# Nanobody design against GrpB

The target is the glutamate-rich protein GrpB from Bacillaceae, possibly a single domain of it, and the binder is a nanobody (VHH).

Target sequence: MEVPIPNIKAKPVIDIMVEVTNISEVDKFNSEMEQLGYEVMGEYGIPKRRFFIKGGDNRTHHVHFYEEGNEEIARHLAFRDYMIAHPEEAIKYSELKQTLAEKSPTNITKYIEGKNNYIKAIDDKAETWRKTNLFN

Starting nanobody: QWQLVESGGGLVQAGGSLRLSCTASGFTFGRYGEAWYRQTAGNEREWVAFIELPSDTLYAKSVKGRFTISRDNAKNTVYLQMNSLKPEDTAVYYCATYVPRGYYSPSPHWGQGTPVTVSS

Predicted structure:
Amino acid sequence: MEVPIPNIKAKPVIDIMVEVTNISEVDKFNSEMEQLGYEVMGEYGIPKRRFFIKGGDNRTHHVHFYEEGNEEIARHLAFRDYMIAHPEEAIKYSELKQTLAEKSPTNITKYIEGKNNYIKAIDDKAETWRKTNLFN
Amino acid sequence: QWQLVESGGGLVQAGGSLRLSCTASGFTFGRYGEAWYRQTAGNEREWVAFIELPSDTLYAKSVKGRFTISRDNAKNTVYLQMNSLKPEDTAVYYCATYVPRGYYSPSPHWGQGTPVTVSS
Repeated sequence: MEVPIPNIKAKPVIDIMVEVTNISEVDKFNSEMEQLGYEVMGEYGIPKRRFFIKGGDNRTHHVHFYEEGNEEIARHLAFRDYMIAHPEEAIKYSELKQTLAEKSPTNITKYIEGKNNYIKAIDDKAETWRKTNLFN
Repeated sequence: QWQLVESGGGLVQAGGSLRLSCTASGFTFGRYGEAWYRQTAGNEREWVAFIELPSDTLYAKSVKGRFTISRDNAKNTVYLQMNSLKPEDTAVYYCATYVPRGYYSPSPHWGQGTPVTVSS
């Protein structure tokens, strides 16, 4: 999972979420998105999403189109907003990824598990934080 | 309905090159990344390369500098460019994508494998 917020060791990402009633209608605009410089990623692992990336290796804009009712919407927003409000966590995540890569350069399973355990912890914190109505 | 199909394997002489391809159908590659593994007879699958979004790559020490993992998102395909091949690179090569099976422990979804033989 990419961290969609600025930190010292990662490039800033502009993260845009759009809700639509019919996700398949977004596909009609793939050519227009490409003309604006976006790479078309399709669902990219999340059903009923269309994902677009701009900026190549050195900078990214992420645009997510979700069909209304997609369970990922709430989790995505909570994670994003929590990390924006807690920039120290973005630094910790970047440092964790670096540490995992250095300690287990040949053991990708441990890298993936360690990274995902941290993401789990953040998602739990973000959900609790969001339920206190800090956004609303 | 989810399918990973590897191709590009074969017989090559030491010092040669091959490019393996892994195309996903029925799904789009996910946010947990894609990997190449290889397996020799009687041994566990050994990790070779990993890619997470276009710029984040990791390589096993034995292949770093010789192998390059890349992804073509328009074709929903991950590649492994293998250069300066050695006989010890002989193996069946597997593509894997990591899918969210339970939010916290993504597990690999495997392809069928493509055999590579490097002769001396």

The site on GrpB includes helical residues from Ile108 to Asp123, a helical patch at Glu72 and Arg75, several strand residues, the N-terminus, and loops around Tyr44, Arg59 and Thr106. Numbering runs sequentially along each chain and follows no antibody scheme.

Every structure and binding outcome here is computed, not measured. Each variant mutates the incumbent, the best design so far. The first incumbent is the starting nanobody, which has no reliably predicted position on GrpB.

## 1. Y103R

Tyr103 in CDR3, whose contacts are undefined in the starting design, becomes arginine. The mutation is predicted to stabilize the complex and is carried forward.

Arg103 forms a salt bridge with target Glu72 and rests against target Arg75. The charge pair probably helps fix the nanobody in place, outweighing repulsion between the arginines.

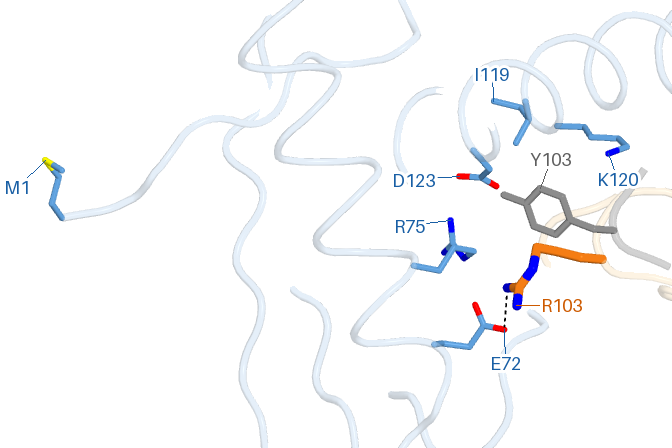
Y103R near target Glu72 and Arg75, with the old side chain gray, the new one orange and target residues blue. In every panel, a dashed line is a polar contact in that particular model; some don't hold up in repeat predictions, and the text doesn't count them.

## 2. P54Q

Glutamine replaces CDR2 Pro54, which only grazes target Glu39 and Met41. Predicted affinity is lower, and the incumbent stays.

The variant cannot be placed on GrpB with confidence, so contacts offer no explanation. Proline's rigid ring may help maintain the shape of CDR2.

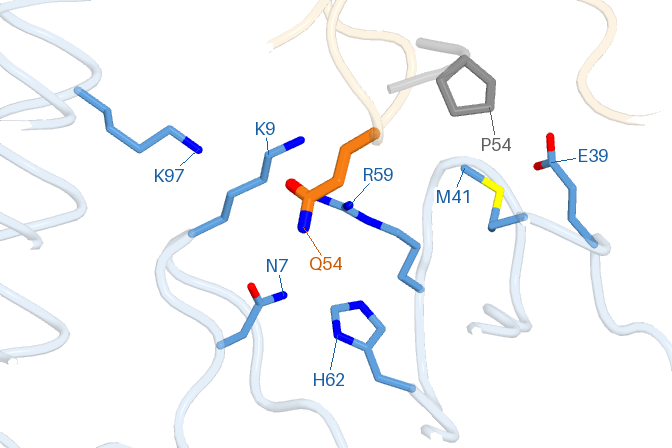
P54Q laid onto the incumbent's pose, with target Glu39, Met41, Arg59 and His62.

## 3. L58N

Leu58 in CDR2 lies against target Ile108 and Tyr111. Changing it to asparagine is predicted to diminish binding, so leucine is retained.

The nanobody docks differently, and Asn58 finds no lasting partner. A polar amide is likely a poor substitute for leucine on this hydrophobic surface, despite their similar size.

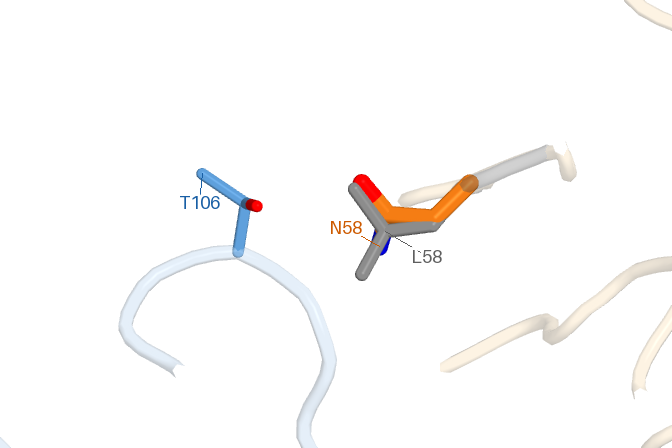
L58N with target Thr106, the incumbent laid onto the variant's pose.

## 4. G30S

This mutation adds a small polar side chain at Gly30 in CDR1, which brushes target Tyr44 and Gly45. It is predicted to destabilize the complex and is dropped.

No dependable binding mode emerges. One possibility is that the loop needs a backbone conformation that glycine adopts more easily than other residues.

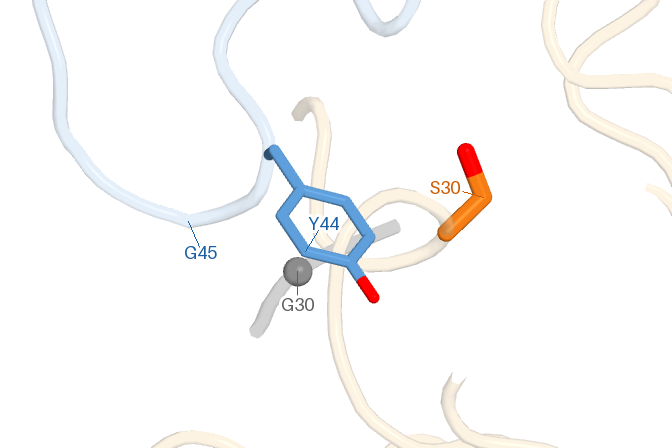
G30S laid onto the incumbent's pose, beside target Tyr44 and Gly45.

## 5. P106F

CDR3 Pro106, in contact with target Asn116, becomes phenylalanine. Predicted affinity is higher, making Y103R/P106F the incumbent.

Phe106 covers target Thr109, Ile112 and Glu113. Binder Tyr32 gains packing with target Ile112 and a hydrogen bond to Asn116, while binder Tyr98 takes over from Leu58 against target Ile108. Binder Arg31 also no longer sits near the like charge of target Arg75. The aromatic ring plausibly buries more of the helix and helps its neighbors settle there.

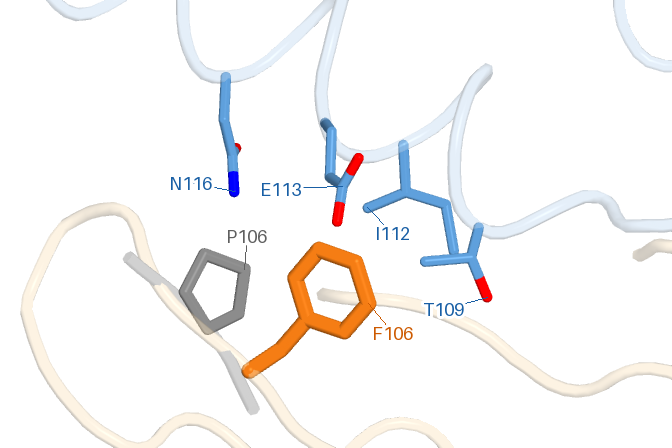
P106F with target Thr109, Ile112, Glu113 and Asn116.

## 6. S55H

Ser55 in CDR2 touches target Asp57 and hydrogen-bonds to target Arg59. With histidine in its place, predicted affinity is essentially unchanged, and the incumbent stands.

His55 makes only a glancing contact with the target's Gly55. Losing serine's interactions at no apparent cost suggests that they contribute little overall.

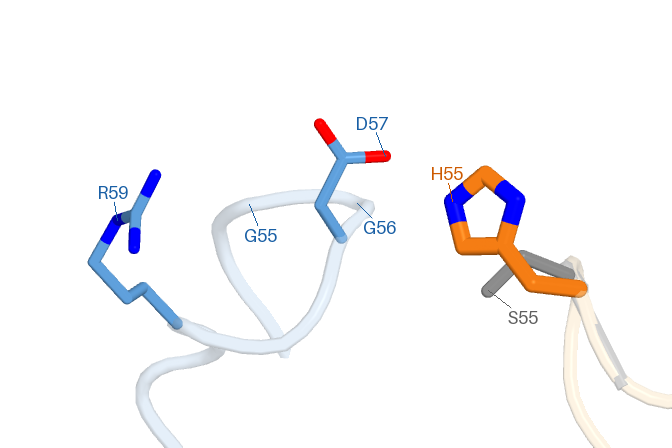
S55H beside target Gly55, Gly56, Asp57 and Arg59.

## 7. Y32W

Tryptophan replaces CDR1 Tyr32, which sits against target Ile112 and Asn116 and hydrogen-bonds to the latter. The change is predicted to diminish binding and is not kept.

Trp32 instead meets target Met1 and Tyr44, with a backbone hydrogen bond to Tyr44. Binder Arg71 loses its hydrogen bond to that tyrosine, and binder Asn73 leaves target Met41. The larger ring, which lacks a hydroxyl, seems unable to reproduce tyrosine's fit on the helix.

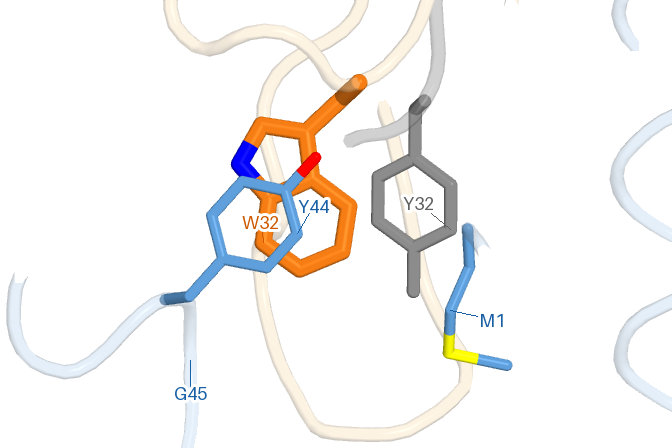
Y32W with target Met1, Tyr44 and Gly45, the incumbent laid onto the variant's pose.

## 8. S55G

Here binder Ser55, which contacts target Asp57 and Arg59, loses its side chain. This is predicted to boost binding, and the incumbent becomes S55G/Y103R/P106F.

Binder Gly55 makes a backbone hydrogen bond to target Asp57, and neighboring Pro54 gains one to target Arg59. Glycine's flexibility probably lets the CDR2 main chain meet this loop in a way that neither serine nor histidine allows.

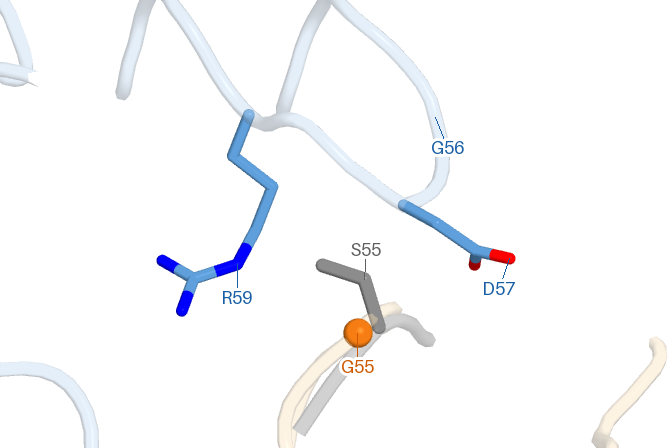
S55G beside target Gly56, Asp57 and Arg59.

## 9. F50V

Phe50 in CDR2 nestles among target Ile108, Tyr111 and Ile112. When it is shortened to valine, predicted affinity is much lower, so phenylalanine stays.

Val50 reaches only Tyr111, and the nanobody shifts. Binder Glu44 picks up target Thr106, and binder Trp47 picks up target Ala101. However, binder Tyr32 leaves Ile112, and hydrogen bonds from binder Tyr37 to target Asn107 and from Trp47 to Thr106 disappear. Valine, although hydrophobic, appears too small to fill this space.

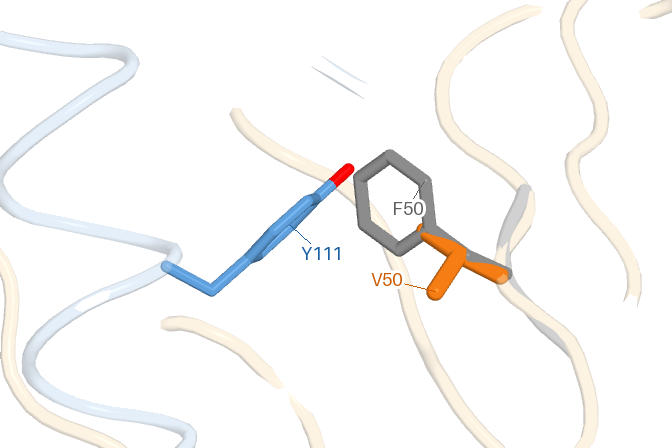
F50V with target Tyr111, the incumbent laid onto the variant's pose.

## 10. R31P

Proline replaces CDR1 Arg31, which leans on target Tyr44 and hydrogen-bonds to the backbones of target Met1 and Gly45. The mutation is predicted to destabilize the complex and is set aside.

In a shifted pose, Pro31 contacts target Phe51, Ile53 and His62. Binder Trp2, Thr28 and Phe29 gain contacts, but Tyr32 loses its hold on target Ile112 and Asn116. Proline has no hydrogen-bond donor and restricts the backbone, either of which could displace CDR1.

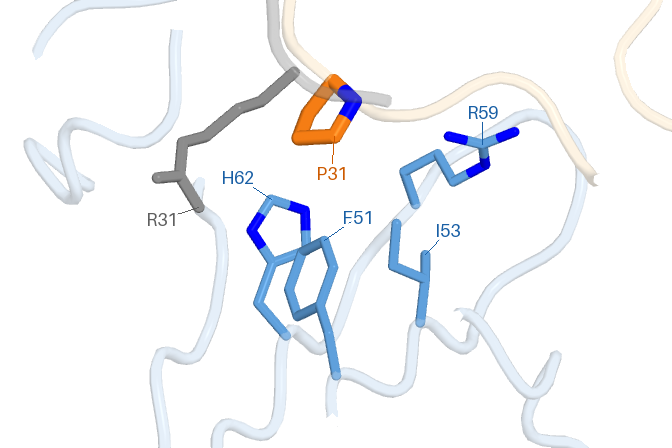
R31P with target Phe51, Ile53, Arg59 and His62, the incumbent laid onto the variant's pose.

## 11. Y104E

Tyr104 in CDR3 lies along target Ile119, Lys120 and Asp123, with a hydrogen bond to Asp123 and a backbone hydrogen bond to Asn116. Glutamate here is predicted to diminish binding sharply, and the incumbent holds.

The nanobody adopts another pose, where Glu104 forms a salt bridge with target Lys97 and a backbone hydrogen bond to target Lys115. Likely causes are the loss of aromatic packing and a negative charge that would sit beside Asp123.

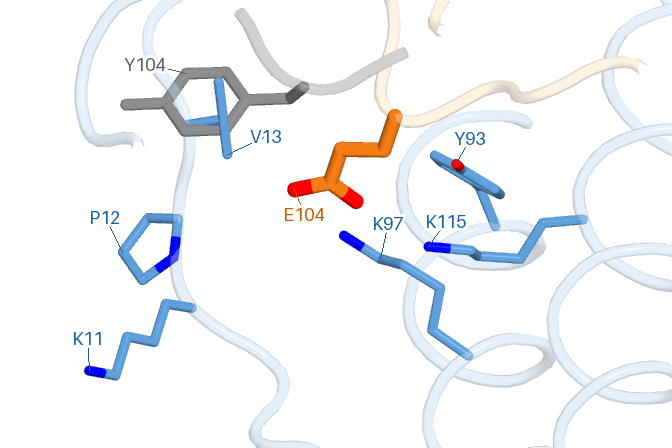
Y104E with target Tyr93, Lys97 and Lys115, the incumbent laid onto the variant's pose.

## 12. P54W

Binder Pro54 now touches target Ile53 and makes a backbone hydrogen bond to target Arg59. Mutation to tryptophan is predicted to destabilize the complex severely, so proline remains.

Trp54 rests on target Arg59 and His62. Binder Asp56 switches its salt bridge from Arg59 to target Lys97, binder Glu52 trades its hydrogen bond to target Tyr44 for one to Tyr111, and binder Leu53 leaves Arg59. Together with P54Q, this suggests that proline organizes the surrounding loop.

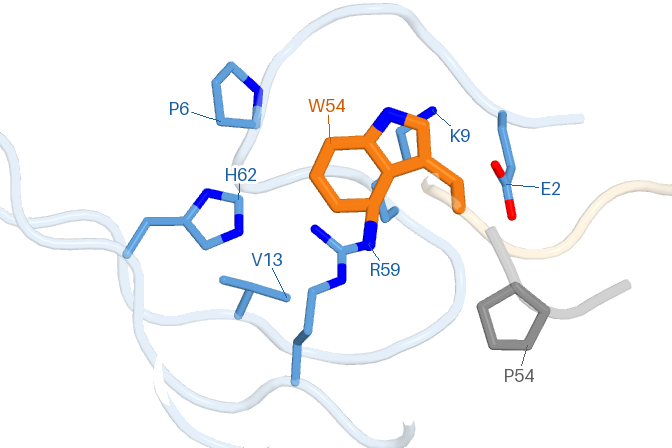
P54W with target Arg59 and His62, the incumbent laid onto the variant's pose.

## 13. G30W

Binder Gly30, in light contact with target Tyr44 and Gly45, becomes tryptophan. Predicted affinity is far lower, and the variant is discarded.

Trp30 has no consistent contact with GrpB. Binder Trp47 loses its main-chain hydrogen bond to target Thr106, and binder Leu53 separates from target Arg59. Since serine is also unfavorable, this position probably requires glycine's small size or backbone freedom.

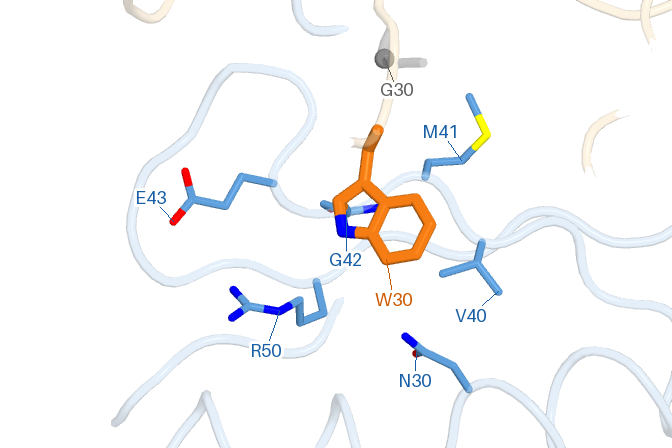
G30W with target Val40, Met41, Gly42 and Glu43, the incumbent laid onto the variant's pose.

## 14. Y98R

Arginine replaces CDR3 Tyr98, which presses against target Ile108 and Ile112. This is predicted to diminish binding greatly, leaving the incumbent in place.

The variant's position on GrpB is too uncertain to assign contacts. Burying a charge against these isoleucines would presumably be costly, whereas binder Arg103 has an acidic partner.

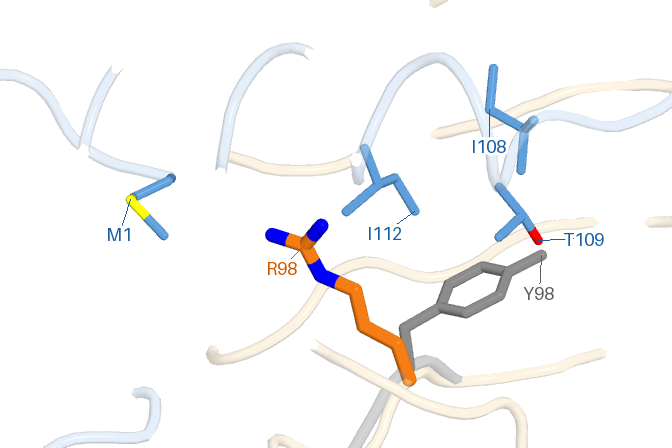
Y98R laid onto the incumbent's pose, with target Ile108, Thr109 and Ile112.

## 15. L53F

Leu53 in CDR2 fits among target Glu2, Tyr44 and Arg59. With phenylalanine there, predicted affinity is markedly lower, and leucine is kept.

Phe53 holds no persistent contact. As with P54W, binder Glu52 moves to target Tyr111 and binder Asp56 to target Lys97. Binder Pro54 loses its backbone hydrogen bond to Arg59, although binder Arg31 gains one to Tyr44. The broad, flat ring may not fit where branched leucine does.

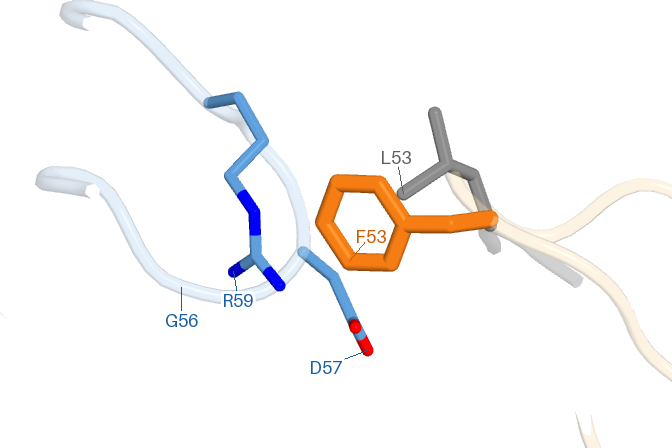
L53F with target Gly56, Asp57 and Arg59, the incumbent laid onto the variant's pose.

## What GrpB wants from a binder

The best design is S55G/Y103R/P106F, with a confidently modelled interface and much higher predicted affinity than the starting nanobody.

Final nanobody: QWQLVESGGGLVQAGGSLRLSCTASGFTFGRYGEAWYRQTAGNEREWVAFIELPGDTLYAKSVKGRFTISRDNAKNTVYLQMNSLKPEDTAVYYCATYVPRGRYSFSPHWGQGTPVTVSS

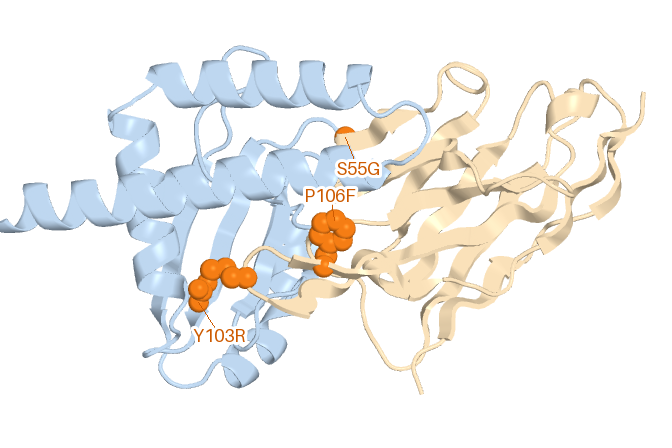
The final complex, with GrpB pale blue, the nanobody pale orange and S55G/Y103R/P106F as orange spheres.

The predictions favor broad hydrophobic coverage of target Ile108, Tyr111 and Ile112, supplied by binder Tyr32, Phe50, Leu58, Tyr98 and Phe106. Binder Tyr104 extends the aromatic contact toward target Ile119 and Asp123, and Arg103 provides a positive charge for target Glu72. Framework Tyr37 and Trp47 add hydrogen bonds to target Asn107 and Thr106, though no variant tests them directly.

At the target's Tyr44 and Arg59 loops, the predictions favor close fit and backbone hydrogen bonding. The preferred binder residues are glycine at 30 and 55, arginine at 31, leucine at 53 and proline at 54, with Asp56 pairing with target Arg59.

They disfavor extra bulk at binder positions 30, 32, 53 and 54, a small side chain at 50, proline at 31, and polar or charged replacements at 30, 54, 58, 98 and 104. New contacts alone are a poor guide, since several variants gain them while losing established ones and end with lower predicted affinity.